# Mutating an antibody Fv against pyruvate synthase subunit PorD

An aspartate in a cysteine-rich loop was the landmark of this site on pyruvate synthase subunit PorD, the target of an antibody Fv. The structures and outcomes that follow were all computed, and none was checked at the bench.

Target: MAFNGGVVSEPGSTRRNKTGSWRTFKPILDKEKCNDCDNCIMFCPEGVINKEHDINYDFCKGCGICAEECPVEAIKMIRE

Starting Fv: VH: QVQLVQSGAEVKKPGSSVKVSCEASGVDFTNPYISWVRQAPGQGLEWMGGIRISRGRTNYAQKFQGRVTITADGLTSTVYMELSRLRSEDTAVYFCARREIIRGGRPQMKMIWGQGTMVTVSA VL: DIQMTQSPSSLSASVGDRVTITCRASQSVHNILNWYQQKPGKAPSLLIFSASRLVSGVPSRFSGSGSGTDFTLTISSLQPEDFATYYCQQGYDRLKTFGQGTKVEIK

Folding the sequences together gives this model.
């Protein structure tokens, strides 16, 4: 199916293309739920979760692996 | 190289308390989870409790709740386990163990064990 | 506390045999299951973490499998230095627990 009118405009793409991508999700870790298994530390590809379970948001890319690997659901991805 | 050095063997009377130390050397003290594990002669391993040193958060096995206290002193890099109201069944070797998560490359886990402390409880 | 039950309690095997030890949890521990080896008079040593991940330096004849409640440690070809007692341990709960151990003896 072609687009209505058959042409994709660049101006609308610039303003619209980042509605989902100019917002990012960030992990929020609830230390009270944490069971100290350290899966999140072990499997974070950017290595941004420290030994106190603090997340360095300057380098976190929002991939969500830490939330998926947390067996007690102590980490939630929140839109920022 | 990380080492855990425990205090020496102790002989105790029933009803008393024992406090065993576990001093870490050659280690960055900022990420240890320290467990205390005991083993009675001829028996299996028994987890007693653990501490997340950075938060001072402790958890104790139900069997030992109310009798065991685990504390840490960051200035001396030492973790302590105190067991009160000793009875002959508490005769065992007591180990401290440090879990370390190694990042970079492939994820790894490392366990460092102290040499063990024999505690004998007899009248 | 989550109970961990190992089977068998002991076994005898010859050098070269395939040895299998099982560990069952009273409730799911996901993949947060470790295997330890202990030789007489020594502290335990970690062989496997996260159910199936081999610790660096541990011989490849050791392997682990399973998830949830049922786990297996396998030694594909038993060596003289492998006679020891083996323990599983769950790390899922804040209150960690060991299995009762499996003694592997050389025939």
């Amino acid at each position: 199916m072609a687009f209505n009118g058959g042409v994709v405009s660049e101006p609308g793409s610039t303003r619209r293309n980042k509605t989902g991508s100019w917002r990012t999700f960030k992990p929020i870790l609830d230390k009270e739920k944490c069971n100290d298994c350290d899966n999140c530390i072990m499997f974070c590809p950017e290595g941004v979760i420290n030994k106190e379970h603090d997340i360095n948001y300057d380098f976190c890319k929002g991939c969500g692996i830490c939330a998926e690997e947390c067996p007690v659901e102590a980490i939630k991805m929140i839109r920022e | 190289q990380v080492q855990l050095v425990q205090s020496g063997a102790e002989v105790k009377k029933p009803g008393s308390s024992v406090k065993v130390s576990c001093e870490a050397s050659g280690v960055d003290f900022t990420n240890p989870y320290i467990s205390w594990v005991r083993q009675a002669p001829g028996q299996g391993l028994e987890w007693m409790g653990g501490i997340r040193i950075s938060r001072g958060r402790t958890n104790y096995a139900q069997k030992f709740q109310g009798r065991v206290t685990i504390t840490a002193d960051g200035l001396t890099s030492t973790v302590y386990m105190e067991l009160s109201r000793l009875r002959s069944e508490d005769t065992a070797v007591y180990f401290c163990a440090r879990r370390e998560i190694i990042r970079g490359g492939r994820p790894q886990m490392k366990m460092i064990w102290g040499q063990g402390t024999m505690v004998t409880v007899s009248a | 506390d989550i109970q961990m039950t190992q089977s068998p309690s002991s076994l005898s095997a010859s050098v070269g045999d395939r040895v299998t030890i099982t560990c069952r949890a009273s409730q799911s521990v996901h993949n947060i299951l470790n295997w330890y080896q202990q030789k007489p008079g020594k502290a335990p040593s970690l062989l496997i973490f996260s159910a199936s991940r081999l610790v660096s330096g541990v011989p490849s004849r050791f392997s682990g499998s399973g998830s949830g409640t049922d786990f297996t440690l396998t030694i594909s070809s038993l060596q003289p230095e492998d006679f020891a007692t083996y323990y599983c341990q769950q790390g899922y709960d804040r209150l960690k627990t060991f299995g009762q151990g499996t003694k592997v003896e050389i025939k």

Residues are numbered sequentially along each chain. Binder residues carry VH or VL, and unprefixed residues belong to the target.

That aspartate, D36, and nearby D38 faced a cluster of VH arginines. VL CDR-L3 lay along the same loop, while CDR-H3 reached the helical residues I41, M42 and F43. Each mutant was made from, and compared with, the best design so far, called the template.

## VH R55S

VH R55S was predicted to have little effect on binding. In CDR-H2, the arginine had rested against K31, formed a salt bridge with D36 and hydrogen-bonded to H53. Serine made no lasting contact. VH R52 now touched H53 and D36 still had other arginine partners, which may explain the tolerance. The template was retained.

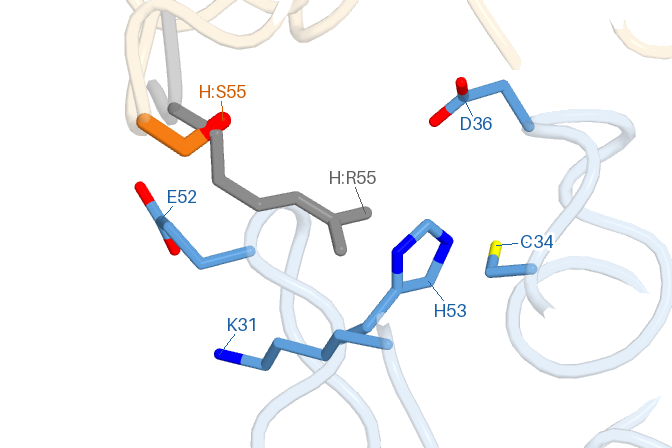
VH R55S near target K31, D36 and H53, with the old side chain gray, the new one orange and target residues blue. Throughout, dashed lines are the polar contacts of just the one model drawn; the description keeps to bonds found in a majority of the models.

## VH M109L and VL G91L

Introduced together, VH M109L and VL G91L impaired predicted binding and were dropped. VH position 109 in CDR-H3 only grazed M42 before and after, as did VL position 91 in CDR-L3 with N35 and C37. The contacts do not explain the loss, although replacing a glycine with leucine can strain a loop.

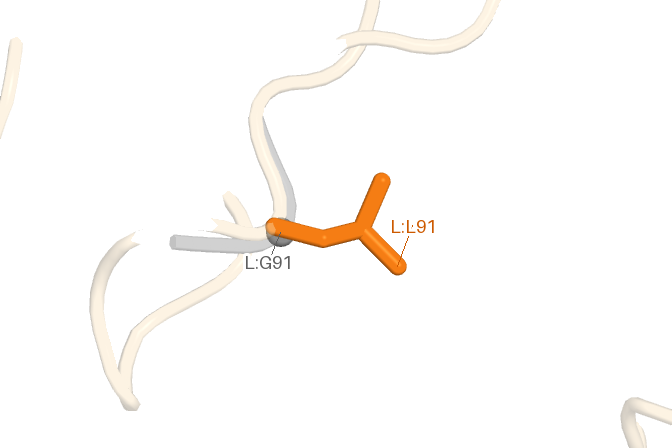
VL G91L, with no target residue near enough to be drawn.

## VH D28T and VL R53N

With VH D28T and VL R53N, the Fv ended up binding worse in the model. The CDR-H1 aspartate had formed a salt bridge with K51, and the CDR-L2 arginine had lain against F43. Neither replacement held the target. Threonine lacks the charge and asparagine the reach, so either could have been responsible, and the pair was discarded.

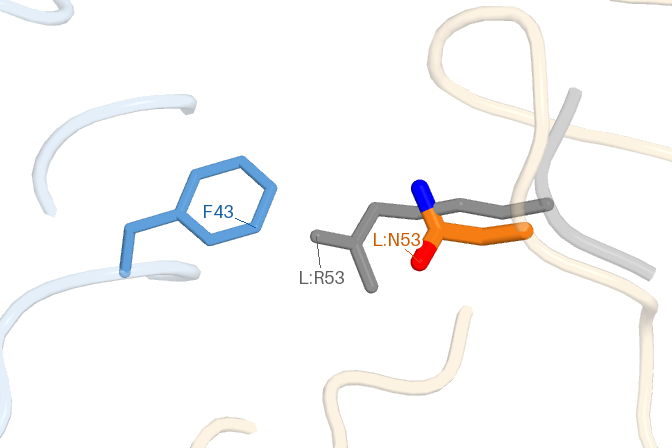
VL R53N beside target F43.

## VH R99Q

VH R99Q weakened computed binding and was not kept. This CDR-H3 arginine had hydrogen-bonded to the D36 backbone and paired with the charge of D38. Glutamine bonded to the D36 and C37 backbones and to D38, and the pose shifted. Neutral hydrogen bonds apparently could not replace a salt bridge on this acidic loop.

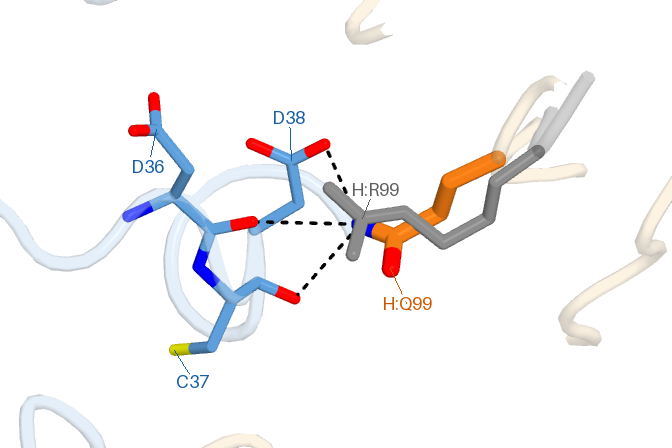
VH R99Q with target D36, C37 and D38.

## VH R55K and VL F49I

When placed in the template, VH R55K and VL F49I impaired predicted binding and were rejected. The arginine had engaged K31, D36 and H53, and the framework phenylalanine had packed against M42. The mutant could not be positioned reliably, so its contacts are unknown. Since serine had been tolerated at VH 55, the lost aromatic ring is a suspect, but it was never tested alone.

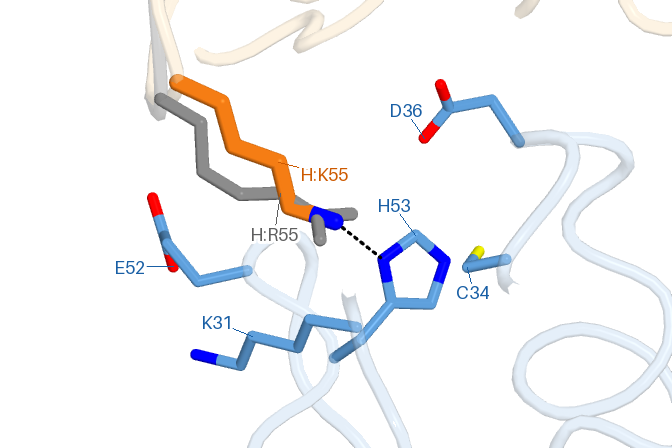
VH R55K near target K31, D36 and H53.

## VH R103Q and VL H30I

As for VH R103Q with VL H30I, the Fv was expected to bind worse, and the template stood. The CDR-H3 arginine had lain over I41 and G47 and hydrogen-bonded to the backbones of G47 and I49. The CDR-L1 histidine had touched P71. No trustworthy binding pose emerged, leaving the cause unresolved.

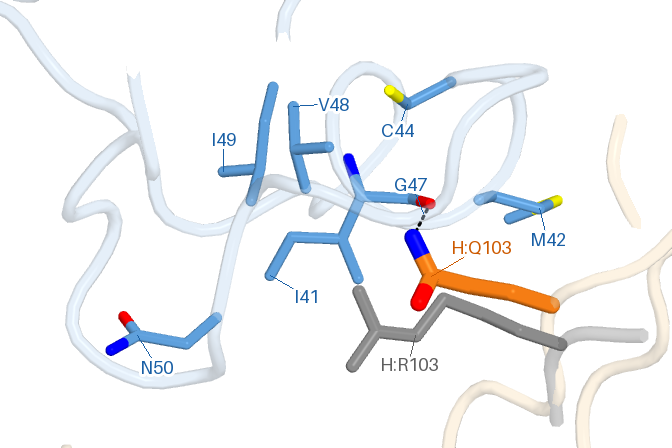
VH R103Q near target I41, M42, G47 and I49.

## VH D28E and VH R99H

VH D28E and VH R99H together weakened modelled binding and were set aside. Glutamate preserved the salt bridge to K51. Histidine hydrogen-bonded to D38 but gave up the salt bridge and the bond to the D36 backbone, and VL H30 lost P71. A shorter, mostly neutral side chain at VH 99 is the likelier cause, in keeping with the glutamine result, though this mutant did not isolate it.

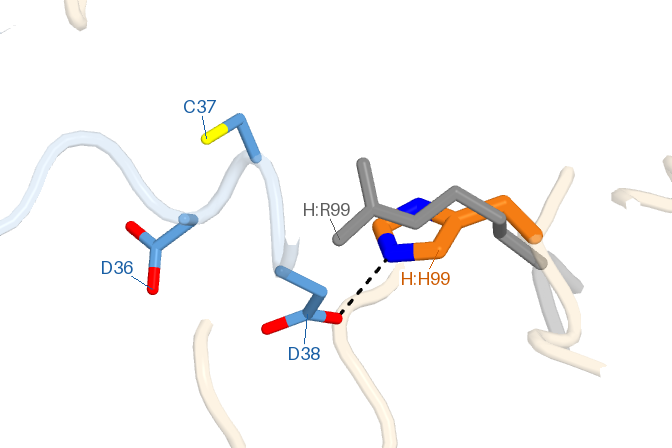
VH R99H with target D36, C37 and D38.

## VL Y92E

Introduced alone, VL Y92E had little effect on predicted binding, and the template was unchanged. The CDR-L3 tyrosine had packed against P71 and V72 while its backbone hydrogen-bonded to N35. Glutamate lost V72 but kept the rest. Its methylene groups may have covered enough of the proline to stand in for the ring.

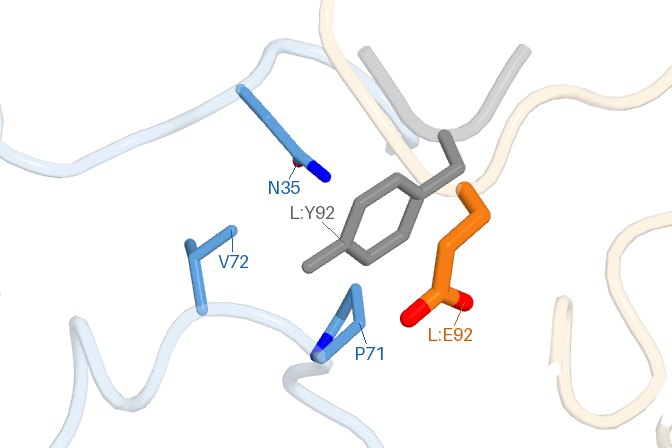
VL Y92E with target N35, P71 and V72.

## VH I101V and VL I32L

With VH I101V and VL I32L, the Fv ended up binding better in the model, and this mutant became the template. In CDR-H3, valine kept the isoleucine's contacts with D38 and M42 and added I41. In CDR-L1, leucine kept P71 and added C37. VH R103 also gained hydrogen bonds to the C44 and P45 backbones.

Both mutations changed shape while staying hydrophobic, which suggests a closer fit. Neither can be credited separately, and the new VH R103 bonds had also appeared in an unsuccessful mutant.

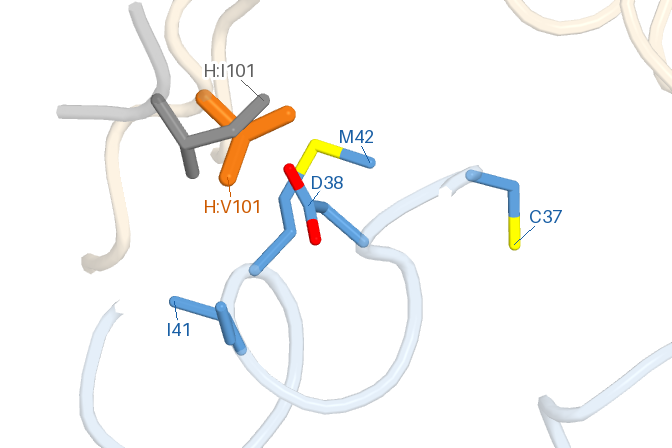
VH I101V with target C37, D38, I41 and M42.

## VH R99Q on the new template

VH R99Q weakened predicted binding in this background too and was discarded. Glutamine again hydrogen-bonded to D38 and to the D36 and C37 backbones, without the salt bridge. No change of pose accompanied it this time, which strengthens the inference that the charge itself mattered.

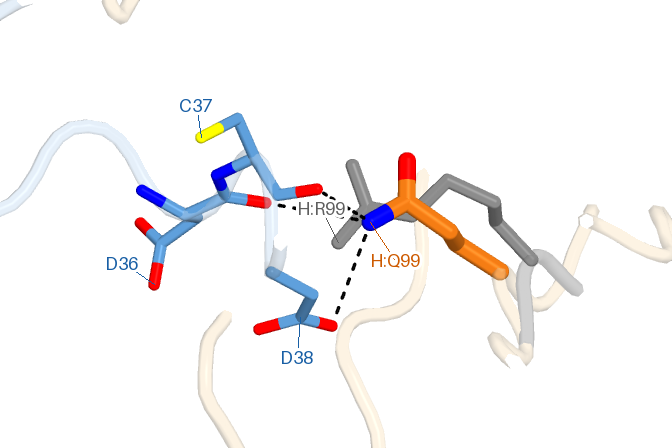
VH R99Q beside target D36, C37 and D38.

## VH Y33L and VH R103L

When added to the template, VH Y33L and VH R103L impaired computed binding and were not retained. The CDR-H1 tyrosine had packed against D36, which leucine scarcely reached. The arginine had covered M42 and G47 and bonded to the C44 and P45 backbones, whereas its replacement only packed against I41. VL K96 also lost its bond to N35. Leucine offers backbone carbonyls no hydrogen bond, but either mutation could have contributed.

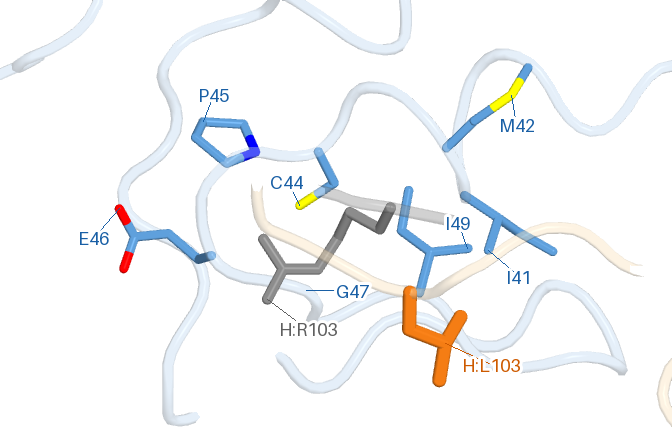
VH R103L near target I41, M42, C44, P45 and G47.

## VL K96R

As for VL K96R, the Fv was predicted to bind better, and the mutation joined VH I101V and VL I32L in the template. The CDR-L3 lysine had hydrogen-bonded to the N35 backbone, and arginine extended this to the D36 backbone. VH R55 also regained its salt bridge with D36. The broad guanidinium group probably spanned neighboring carbonyls better than lysine's amine while preserving a positive charge beside the acidic loop.

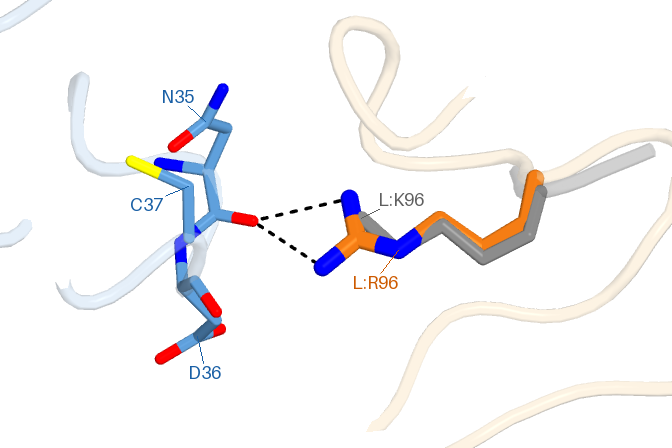
VL K96R with target N35, D36 and C37.

## VL L32E

VL L32E left modelled binding much as it was and was not adopted. Leucine had packed against C37 and P71. Glutamate kept P71 and exchanged C37 for a hydrogen bond to N39. The polar contact may have offset the lost packing, so this position did not seem to demand a hydrophobic residue.

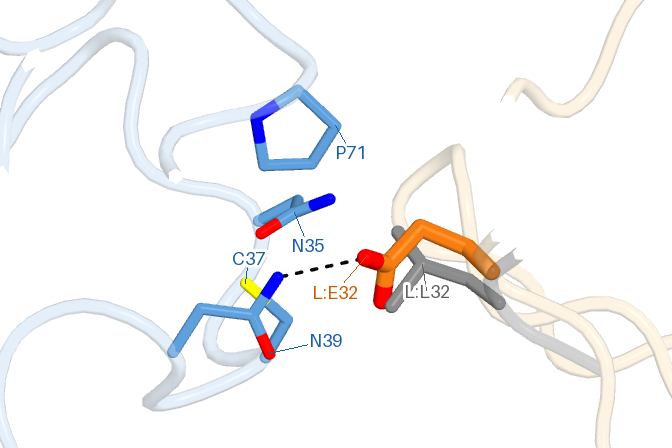
VL L32E with target N35, C37, N39 and P71.

## VH G104K and VH P107G

Introduced into CDR-H3, VH G104K and VH P107G impaired predicted binding and were dropped. Glycine at VH 104 had brushed M42, and lysine found no stable partner. The proline had packed against M42 and F43, while its replacement only skimmed M42. VL R53 lost F43 as well. Uncovering this hydrophobic patch is a plausible cause, though both mutations could also have altered the loop's shape.

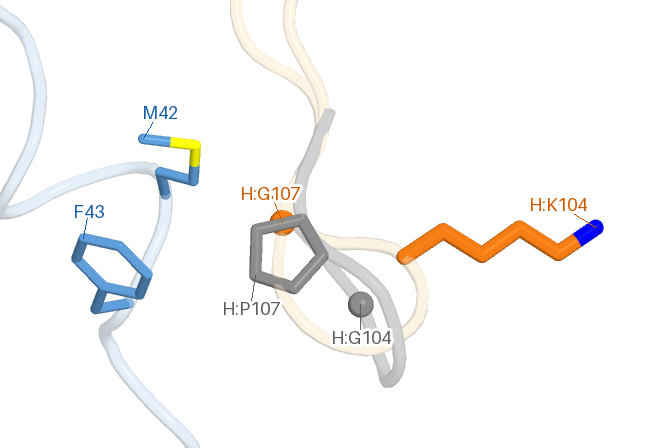
VH P107G and VH G104K near target M42 and F43.

## VL R94Y

With VL R94Y, the Fv ended up binding far worse in the model, and the arginine stayed. From CDR-L3 it had hydrogen-bonded to the E32 and C34 backbones and packed against N35. Tyrosine made only glancing contact with N35. Elsewhere, VH R52 let go of K51 and H53, and VH R103 exchanged its C44 bond for one to I49. A rigid ring with one hydroxyl presumably could not bridge the loop's carbonyls, and losing that anchor seems to have disturbed distant contacts.

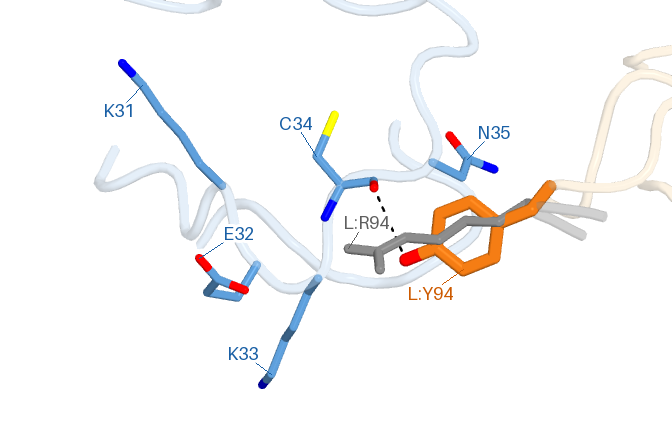
VL R94Y beside target K31 through N35.

## VL Y92N

VL Y92N weakened predicted binding and was rejected. The backbone bond to N35 survived, but asparagine packed against neither P71 nor V72, and VH R52 lost H53. Glutamate, tolerated in the original template, had still reached P71. The comparison suggests that covering the proline mattered more than having an aromatic ring.

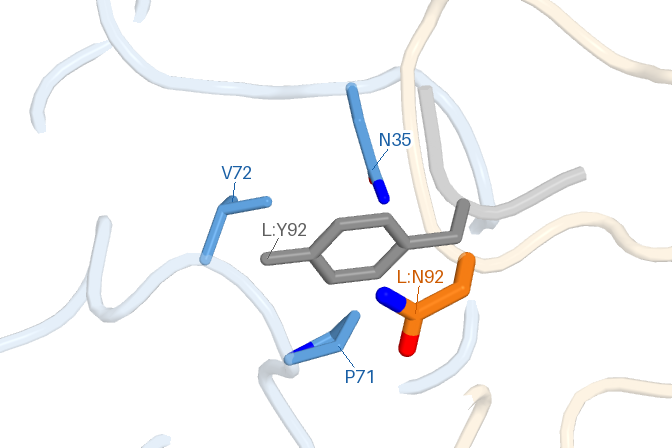
VL Y92N with target N35, P71 and V72.

## VH R55D and VL Y92I

When combined in the template, VH R55D and VL Y92I impaired computed binding and were not kept. Aspartate abandoned the arginine's contacts with K31, D36 and H53. Its neighbor VH R52 lost the D38 salt bridge and its hold on K51 and H53. Isoleucine, like the tolerated glutamate, lost V72 but kept P71 and the backbone bond to N35. That points tentatively to the negative charge placed near D36, at a position where neutral serine had been accepted.

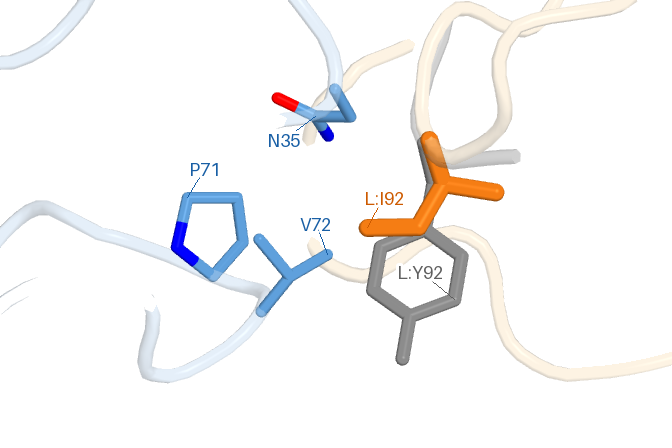
VL Y92I with target N35, P71 and V72.

## VH N31G

As for VH N31G, the Fv was expected to bind about as well as before, so the template remained. In this background the CDR-H1 asparagine only grazed K51, as did glycine. VH R52 lost its packing against H53 at no evident cost. This peripheral side chain probably contributed little.

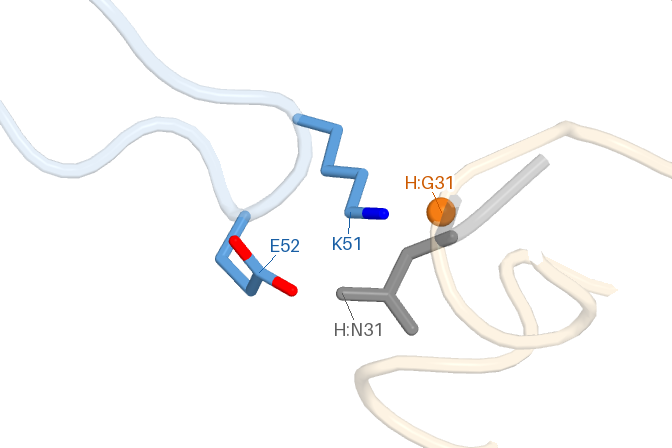
VH N31G near target K51 and E52.

## The best design and what PorD asks of a binder

The best design carried VH I101V, VL I32L and VL K96R. It was predicted to bind far better than the starting Fv, with moderate confidence in the modelled interface.

Final Fv: VH: QVQLVQSGAEVKKPGSSVKVSCEASGVDFTNPYISWVRQAPGQGLEWMGGIRISRGRTNYAQKFQGRVTITADGLTSTVYMELSRLRSEDTAVYFCARREVIRGGRPQMKMIWGQGTMVTVSA VL: DIQMTQSPSSLSASVGDRVTITCRASQSVHNLLNWYQQKPGKAPSLLIFSASRLVSGVPSRFSGSGSGTDFTLTISSLQPEDFATYYCQQGYDRLRTFGQGTKVEIK

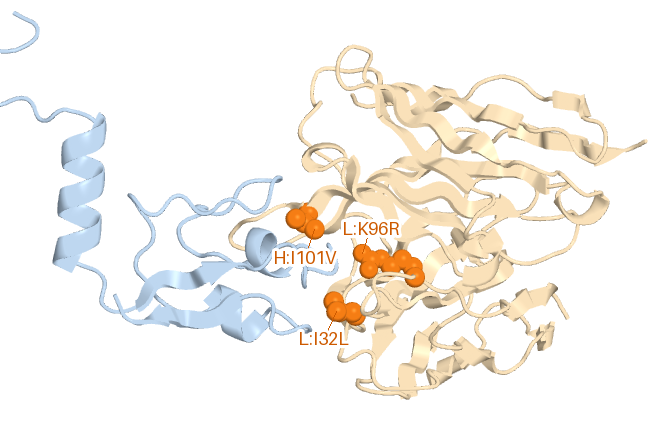
The whole final complex, with the target pale blue, the binder pale orange and side chains that differ from the start as orange spheres.

Above all, the predictions favored arginines along the target loop from E32 to D38. VL R94 and VL R96 bonded to its backbone, and VH R99 paired with D38, with single mutations supporting each. VH R52 and VH R103 also made polar contacts, but the former was never mutated and the latter only in pairs.

Around I41, M42 and F43, the models favored hydrophobic cover from VH V101, VH P107 and VL F49, though all that evidence came from double mutants. P71 was best met by a side chain at VL 92 able to pack against it. VL 32 accepted leucine or glutamate, VH 55 serine and VH 31 glycine.

The predictions argued against tyrosine at VL 94, loss of the positive charge at VH 99 and a short polar residue at VL 92. Less firmly, they disfavored an acid at VH 55 and anything that uncovered M42 and F43.